Biochemist: Which surface of the target does this antibody Fv cover? The target is a DUF7344 domain-containing protein from Halorubellus sp. JP-L1.

Its sequence is: MAVDLGESERYRLLADSTRRAVLTVLDDTAAPVALQSLARDAAAARYSSGDPPDEVVEQTTVALHHNHLPRLADAGLVEYDRDRKRVVDCSNEIAVL

The starting Fv is: VH: EVQLVESGGGLVQPGGSLRLSCAASEFTISKYAMSWVRQAPGKGLEWVSVISNSGKTKYADSVKGRFTISRDNSKNTLYLQMNSLRAEDTGVYYCARYEDGGKMYWGQGTLVTVSS VL: DIQMTQSPSSLSASVGDRVTITCQASQDIDGYLNWYQQKPGKAPKLLIFDATKLHTGVPSRFSASGSGTDFTFTISSLQPEDIATYYCHQDAENPWTFGQGTRLEIK

Structure prediction before any mutation:
Amino acid sequence: MAVDLGESERYRLLADSTRRAVLTVLDDTAAPVALQSLARDAAAARYSSGDPPDEVVEQTTVALHHNHLPRLADAGLVEYDRDRKRVVDCSNEIAVL
Amino acid sequence: EVQLVESGGGLVQPGGSLRLSCAASEFTISKYAMSWVRQAPGKGLEWVSVISNSGKTKYADSVKGRFTISRDNSKNTLYLQMNSLRAEDTGVYYCARYEDGGKMYWGQGTLVTVSS
Amino acid sequence: DIQMTQSPSSLSASVGDRVTITCQASQDIDGYLNWYQQKPGKAPKLLIFDATKLHTGVPSRFSASGSGTDFTFTISSLQPEDIATYYCHQDAENPWTFGQGTRLEIK
Repeated sequence: MAVDLGESERYRLLADSTRRAVLTVLDDTAAPVALQSLARDAAAARYSSGDPPDEVVEQTTVALHHNHLPRLADAGLVEYDRDRKRVVDCSNEIAVL
Repeated sequence: EVQLVESGGGLVQPGGSLRLSCAASEFTISKYAMSWVRQAPGKGLEWVSVISNSGKTKYADSVKGRFTISRDNSKNTLYLQMNSLRAEDTGVYYCARYEDGGKMYWGQGTLVTVSS
Repeated sequence: DIQMTQSPSSLSASVGDRVTITCQASQDIDGYLNWYQQKPGKAPKLLIFDATKLHTGVPSRFSASGSGTDFTFTISSLQPEDIATYYCHQDAENPWTFGQGTRLEIK
């Protein structure tokens, strides 16, 4: 995937702590990756023990599905399959954000 | 029909090197995540390496630093470069294309034997 | 990495018996769990995907259930051609790991 982000768009994408956690997780994994697995890993990044409460994982899943993954897809950083709830591809540009 | 044909297996001494090839037909290899999976004689399936459609790679800890997965899109071929081979690397190596829903299309495998 | 623990590691049963194999994931993988059959000298063959869905052409005596961390695979009436090793497989995240396998034999 190829991406051309302006400075303002890059800043807005990185303003959200959950979105930053998701980007870090995606940089560290090879797609495809399921929504549930991604949400757990993103939520875990916020807990030093790496074991987030189930409620936090659920909230993260909902936020990723409805907000963060669509926004990252609109920016060309991911290819998200909403029906299968899976990130099927990631841009190499994630690493340089 | 989707086909994956592995080649390059054989007998090699410990410490040696081998390069496996997987020729793909009826699909474009760079559009899918591709994987190597191995199976020691009488043992279970062991994931070895993956290359995503965007080119990101991951390796099993047992092979990290010794094996390199790559592809040549102009030849529609996946490769596994295996260096510093050990006896425990002996097995049948399968090339697999990942498709969503857990569907993996498998080749017939190529045998690698690491023996003195 | 997600570890898949399969039980039992081997199993003997008579033709016509109900056979049950279980698989446990080390973390919640929702329904991203598949079941493969492998016969000696052959590549693995997909039987079940998305935890419960029968792959095209697979006989209806095969079924599976579960979600989250605990999964079950069932052969309702064992046939001679079902002699094989069975694997669970997770595709929730890389590395897409396999259970250690269950070798099924006919008494």

Structural biologist: It covers the loop from T29 to A34, the helical residues on either side, and a stretch from R84 to C90 that is mostly strand. H: and L: mark the binder's heavy and light chains, target residues have no prefix, and numbering is sequential along each chain. All structures and binding outcomes here are predicted by computation rather than measured.

Biochemist: H:N53 rests against D89, H:S54 hydrogen-bonds to the C90 backbone, and L:D50 forms a salt bridge with R84. Could H:N53D, H:S54P and L:D50L together give a tighter hold?

Structural biologist: No, the predicted hold is far looser, with no reliable binding pose. Plausibly the aspartate repels D89, while proline and leucine each give up a polar contact, but their effects can't be separated.

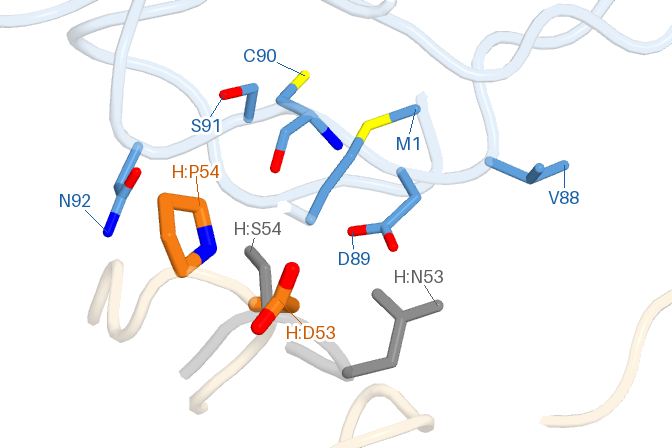
H:S54P and H:N53D near D89 and C90, with old side chains gray, new ones orange and target residues blue. These views use one predicted model apiece and draw its polar contacts as dashes; a bond that most other predictions lack is treated as absent in the text.

Biochemist: L:D30 touches Q36, and L:D50 pairs with R84. Would you keep or drop a variant with L:D30E and L:D50Y?

Structural biologist: Drop it; predicted binding suffers. The glutamate still touches Q36, now joined by L:D28, but the tyrosine finds no stable partner. Losing the R84 salt bridge is the likely cost.

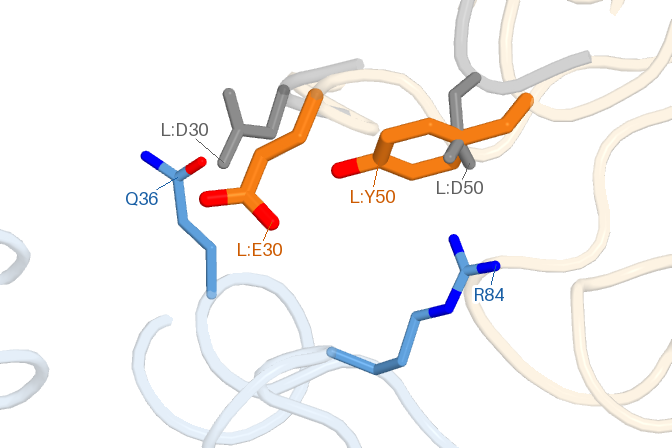
L:D30E and L:D50Y with Q36 and R84.

Biochemist: H:K56 bonds to D27 and touches A30, H:Y98 contacts P32 and R86, and L:D91 holds R86 through both backbone and charge. Is a variant with H:K56Q, H:Y98W and L:D91P worse than the baseline, our best design so far?

Structural biologist: Yes, it is computed to be worse, and its placement is uncertain. Removing the charged partners of both D27 and R86 may contribute.

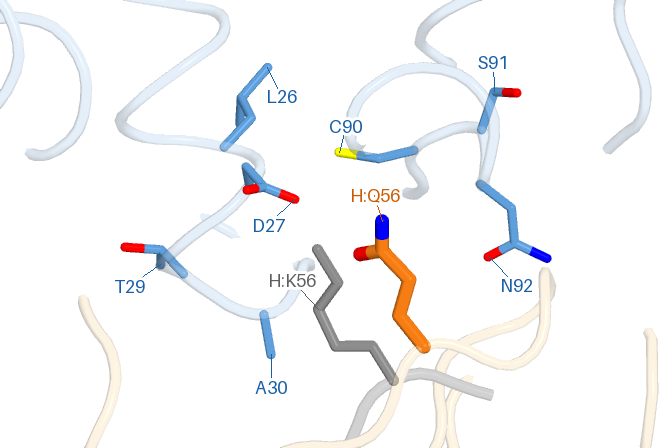
H:K56Q near L26, D27, T29 and A30.

Biochemist: H:Y98 hydrogen-bonds to R86, H:D100 pairs with R86 and touches R84, and L:D50 pairs with R84. Would H:Y98R, H:D100R and L:D50E make it bind less well?

Structural biologist: Yes, far less well in the prediction, and no dependable pose emerges. I suspect repulsion, since two new arginines would face the target's R84 and R86.

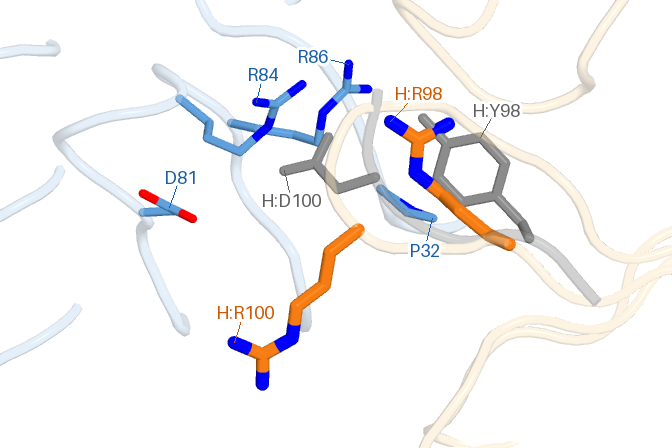
H:D100R and H:Y98R, overlaid on the baseline pose, near P32, D81, R84 and R86.

Biochemist: H:K58 lies against T29 and A30. With H:K58Y, would the binder hold on more firmly?

Structural biologist: No, it is expected to hold less firmly. A rigid ring may fit this loop less easily than a flexible lysine, though the pose is too uncertain to tell.

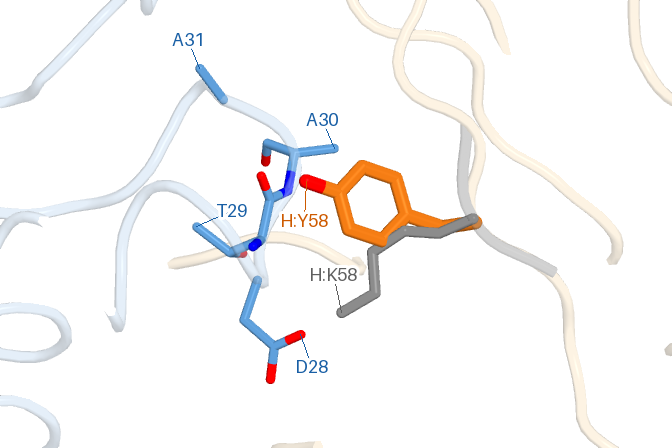
H:K58Y, overlaid on the baseline pose, beside D28 through A31.

Biochemist: L:G31, in CDR-L1, has no lasting contact with the target. Does L:G31K retain, exceed or fall short of the baseline's binding?

Structural biologist: It exceeds it in the prediction and becomes the baseline. The lysine makes no lasting contact either, and H:K56 loses its salt bridge to D27, so the contacts don't explain the gain.

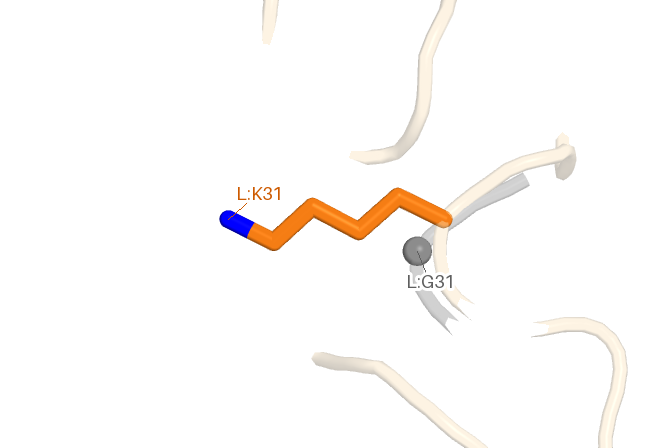
L:G31K, with no target residue close enough to draw.

Biochemist: H:S52 touches A30, and H:N53 now hydrogen-bonds to D89 and the C90 backbone. L:Y32 lies on A34 and R86 and bonds to the backbone of R84 and K85. Could H:S52D, H:N53K and L:Y32F tighten the hold?

Structural biologist: Yes, the modelled hold is tighter, and all three carry forward. H:D52 touches A30 and A31 and bonds to the A31 backbone. H:K53 rests on D89 and forms a salt bridge with E79, while the H:S54 backbone bonds to N92. L:F32 lacks the hydroxyl's bonds but sits against A34, R84 and R86, and H:D100 leaves R84. Lysine plausibly suits the acidic patch, though no single replacement can take the credit.

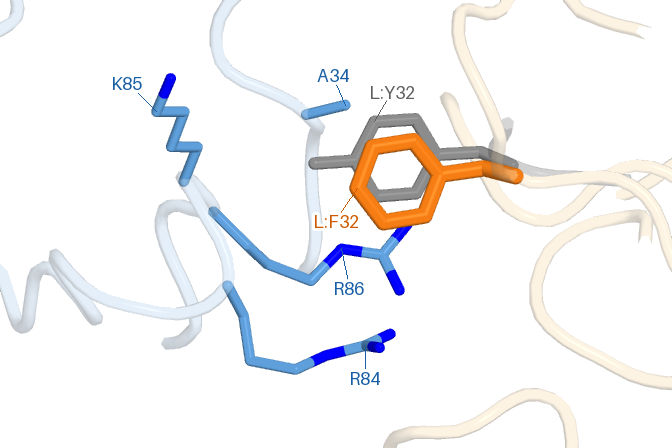
L:Y32F with A34, R84, K85 and R86.

Biochemist: H:V50 grazes A30, H:D100 sits near the like charge of D81, and L:D91 still holds R86. Keep or drop H:V50P with H:D100T and L:D91A?

Structural biologist: Drop it; computed binding suffers badly, leaving no convincing pose. Any relief near D81 is probably outweighed by losing the R86 salt bridge or by proline distorting CDR-H2.

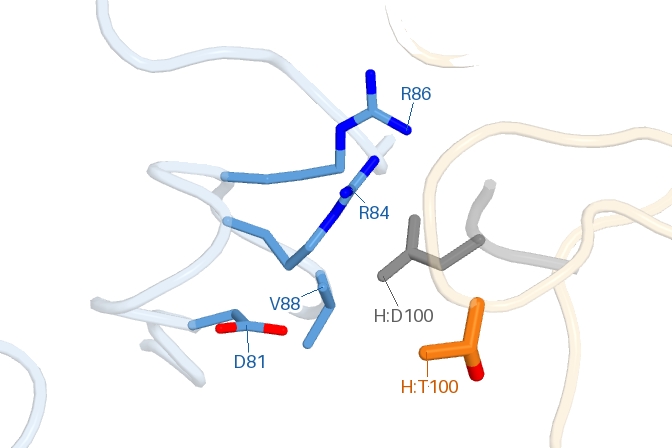
H:D100T among D81, R84, R86 and V88.

Biochemist: H:K53 contacts E79 and D89, while H:Y98 rests on P32 and bonds to R86. Is the variant with H:K53I and H:Y98L worse than the baseline?

Structural biologist: Yes, it is predicted to be worse. Isoleucine still touches D89 but cannot pair with E79, and the leucine has no stable contact, although L:Q27 now meets R40. Losing a positive charge beside two acids may matter, but this variant doesn't isolate that.

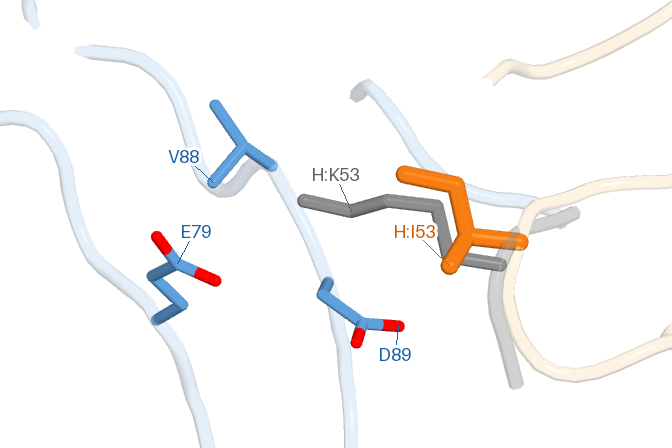
H:K53I with E79, V88 and D89.

Biochemist: L:A92, in CDR-L3, shares a backbone-to-backbone hydrogen bond with A34. Would L:A92P bind less well?

Structural biologist: Yes, far less well, as modelled. The proline only brushes P32, V33, A34 and R86, and H:D100 no longer sits near D81. Proline has no amide hydrogen to donate and restricts the backbone, which probably explains the loss of the A34 bond.

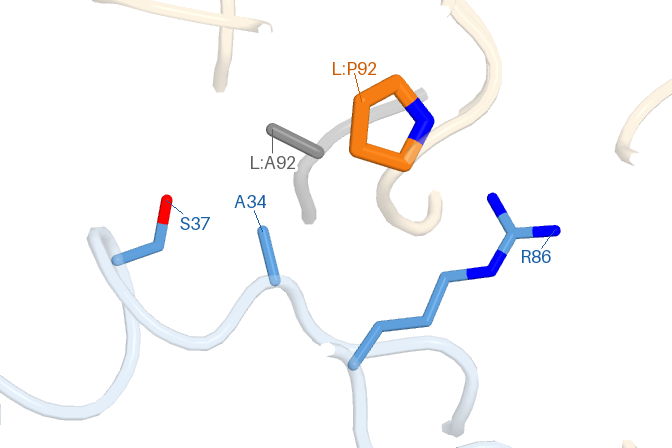
L:A92P near A34, S37 and R86.

Biochemist: Take L:D91R and L:A92W, at the positions that bond to R86 and A34. Would that binder hold on more firmly?

Structural biologist: No, the prediction is a much weaker hold, without a trustworthy pose. Arginine would likely repel R86, and tryptophan may be too large where the two backbones meet.

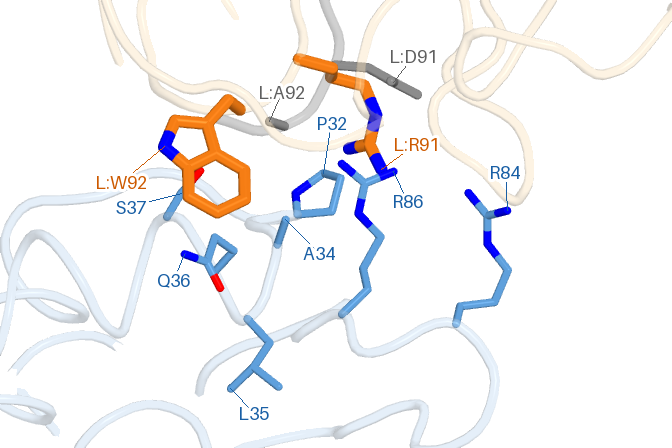
L:A92W and L:D91R, overlaid on the baseline pose, near P32, A34 and R86.

Biochemist: L:F32 sits against A34, R84 and R86. Does L:F32M retain, exceed or fall short of the baseline's binding?

Structural biologist: Its computed binding falls short. Methionine keeps A34 and R86 but misses R84. A flat ring, which tyrosine and phenylalanine share, may fill this arginine-lined spot better than a flexible chain.

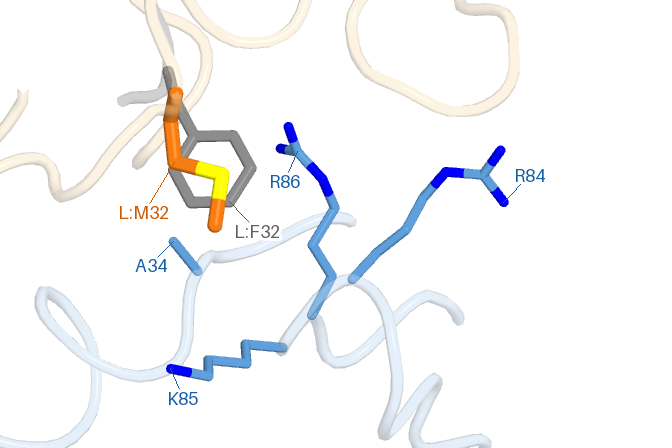
L:F32M with A34, R84, K85 and R86.

Biochemist: L:N94 touches A30 and hydrogen-bonds to its backbone. Could L:N94L give a tighter hold?

Structural biologist: No, the predicted hold is looser. Leucine still touches A30, but its side chain cannot hydrogen-bond. H:K58 gains a contact with T29 and L:E93 a bond to S37, while H:D52 loses its packing against A31 and L:W96 leaves P32. The asparagine amide seems to help seat this loop.

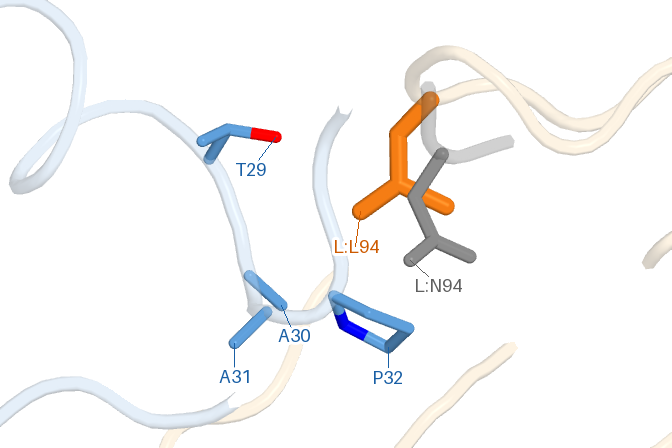
L:N94L beside T29 through P32.

Biochemist: In CDR-H3, H:Y98 contacts P32 and R86, and H:G101 just grazes R84. Would you keep or drop H:Y98L with H:G101S?

Structural biologist: Keep it; predicted binding improves, making this the baseline. The leucine has no stable contact, and the serine only skims R84 and R86. However, H:D100 leaves D81, touches V88 and bonds to R86 through its backbone, while H:K53 bonds to the V88 backbone. The benefit may come from the loop settling differently. H:Y98L also appears in the weaker variant with H:K53I, so the accompanying replacement matters.

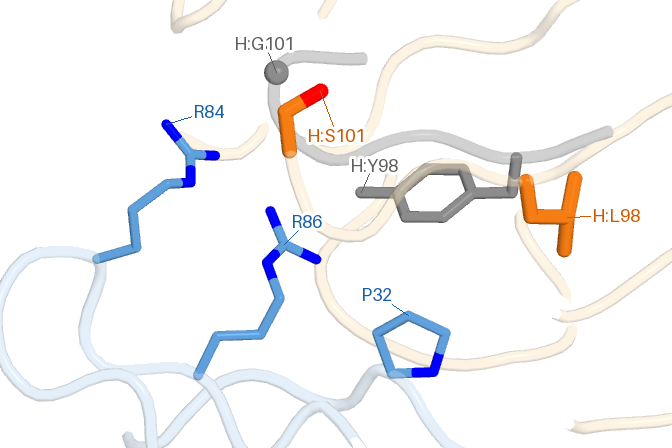
H:Y98L and H:G101S with P32, R84 and R86.

Biochemist: L:A92 still has its backbone bond to A34. Is L:A92Y worse than this baseline?

Structural biologist: Yes, it is computed to be far worse. The binder shifts, with the tyrosine lying on A34 and R86 and bonding along R84 to R86. L:D30 and L:F32 also pick up R84. But the A34 bond disappears, H:D52 loses its packing against A31, and H:K53 leaves V88 and D89. The bulky ring apparently gains local contacts at the expense of the overall fit.

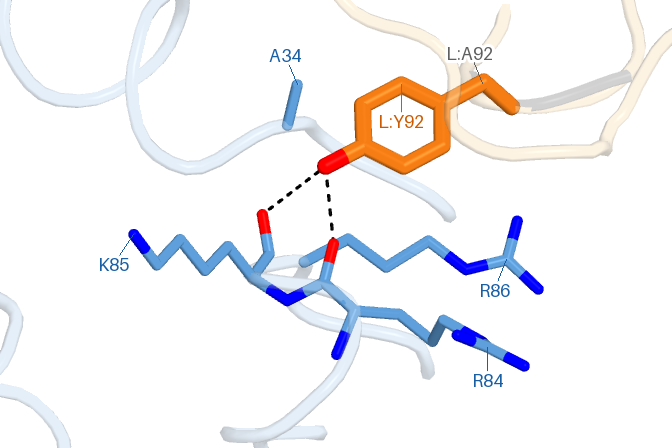
L:A92Y, with the baseline overlaid on the variant's pose, near A34 and R84 through R86.

Biochemist: L:N94 now bonds to the backbone of both A30 and A31. Would L:N94L bind less well in this setting?

Structural biologist: Yes, less well in the prediction. Leucine only rests on A30, and L:W96 again loses P32. H:K58 trades A30 for D28 and T29, and the H:S101 backbone bonds to R86, but these apparently can't make up for the amide's bonds.

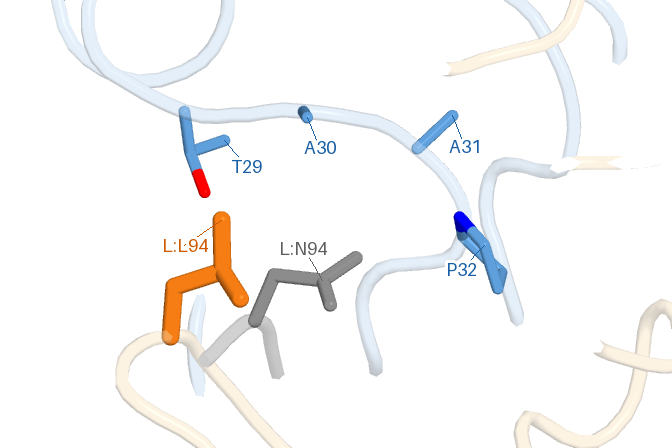
L:N94L with T29, A30, A31 and P32.

Biochemist: Which design comes out best overall?

Structural biologist: The one carrying H:S52D, H:N53K, H:Y98L, H:G101S, L:G31K and L:Y32F. It is predicted to bind far better than the start, with moderate confidence in its interface.

Its sequence is: VH: EVQLVESGGGLVQPGGSLRLSCAASEFTISKYAMSWVRQAPGKGLEWVSVIDKSGKTKYADSVKGRFTISRDNSKNTLYLQMNSLRAEDTGVYYCARLEDSGKMYWGQGTLVTVSS VL: DIQMTQSPSSLSASVGDRVTITCQASQDIDKFLNWYQQKPGKAPKLLIFDATKLHTGVPSRFSASGSGTDFTFTISSLQPEDIATYYCHQDAENPWTFGQGTRLEIK

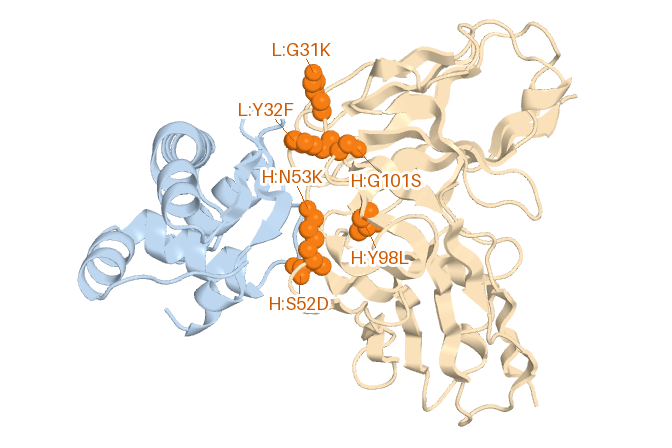
The whole final complex, with the target pale blue, the binder pale orange and side chains that differ from the start as orange spheres.

Biochemist: So what does this target want from a binder?

Structural biologist: The predictions favor hydrogen bonds to the exposed backbone from A30 to A34. Single replacements give the clearest evidence: small alanine over proline or tyrosine at L:92, asparagine over leucine at L:94, an aromatic ring over methionine at L:32, and lysine over tyrosine at H:58.

Combined replacements suggest, less certainly, matching the target's charges, with aspartate at L:91 for R86, aspartate at L:50 near R84, and lysine at H:53 near E79 and D89. The favored design also has aspartate at H:52 bonding to the A31 backbone, and a CDR-H3 that lets H:D100 reach R86 and V88 while staying clear of D81.

The predictions argue against arginines facing R84 and R86, prolines in the contact loops, and bulky side chains where the two backbones meet.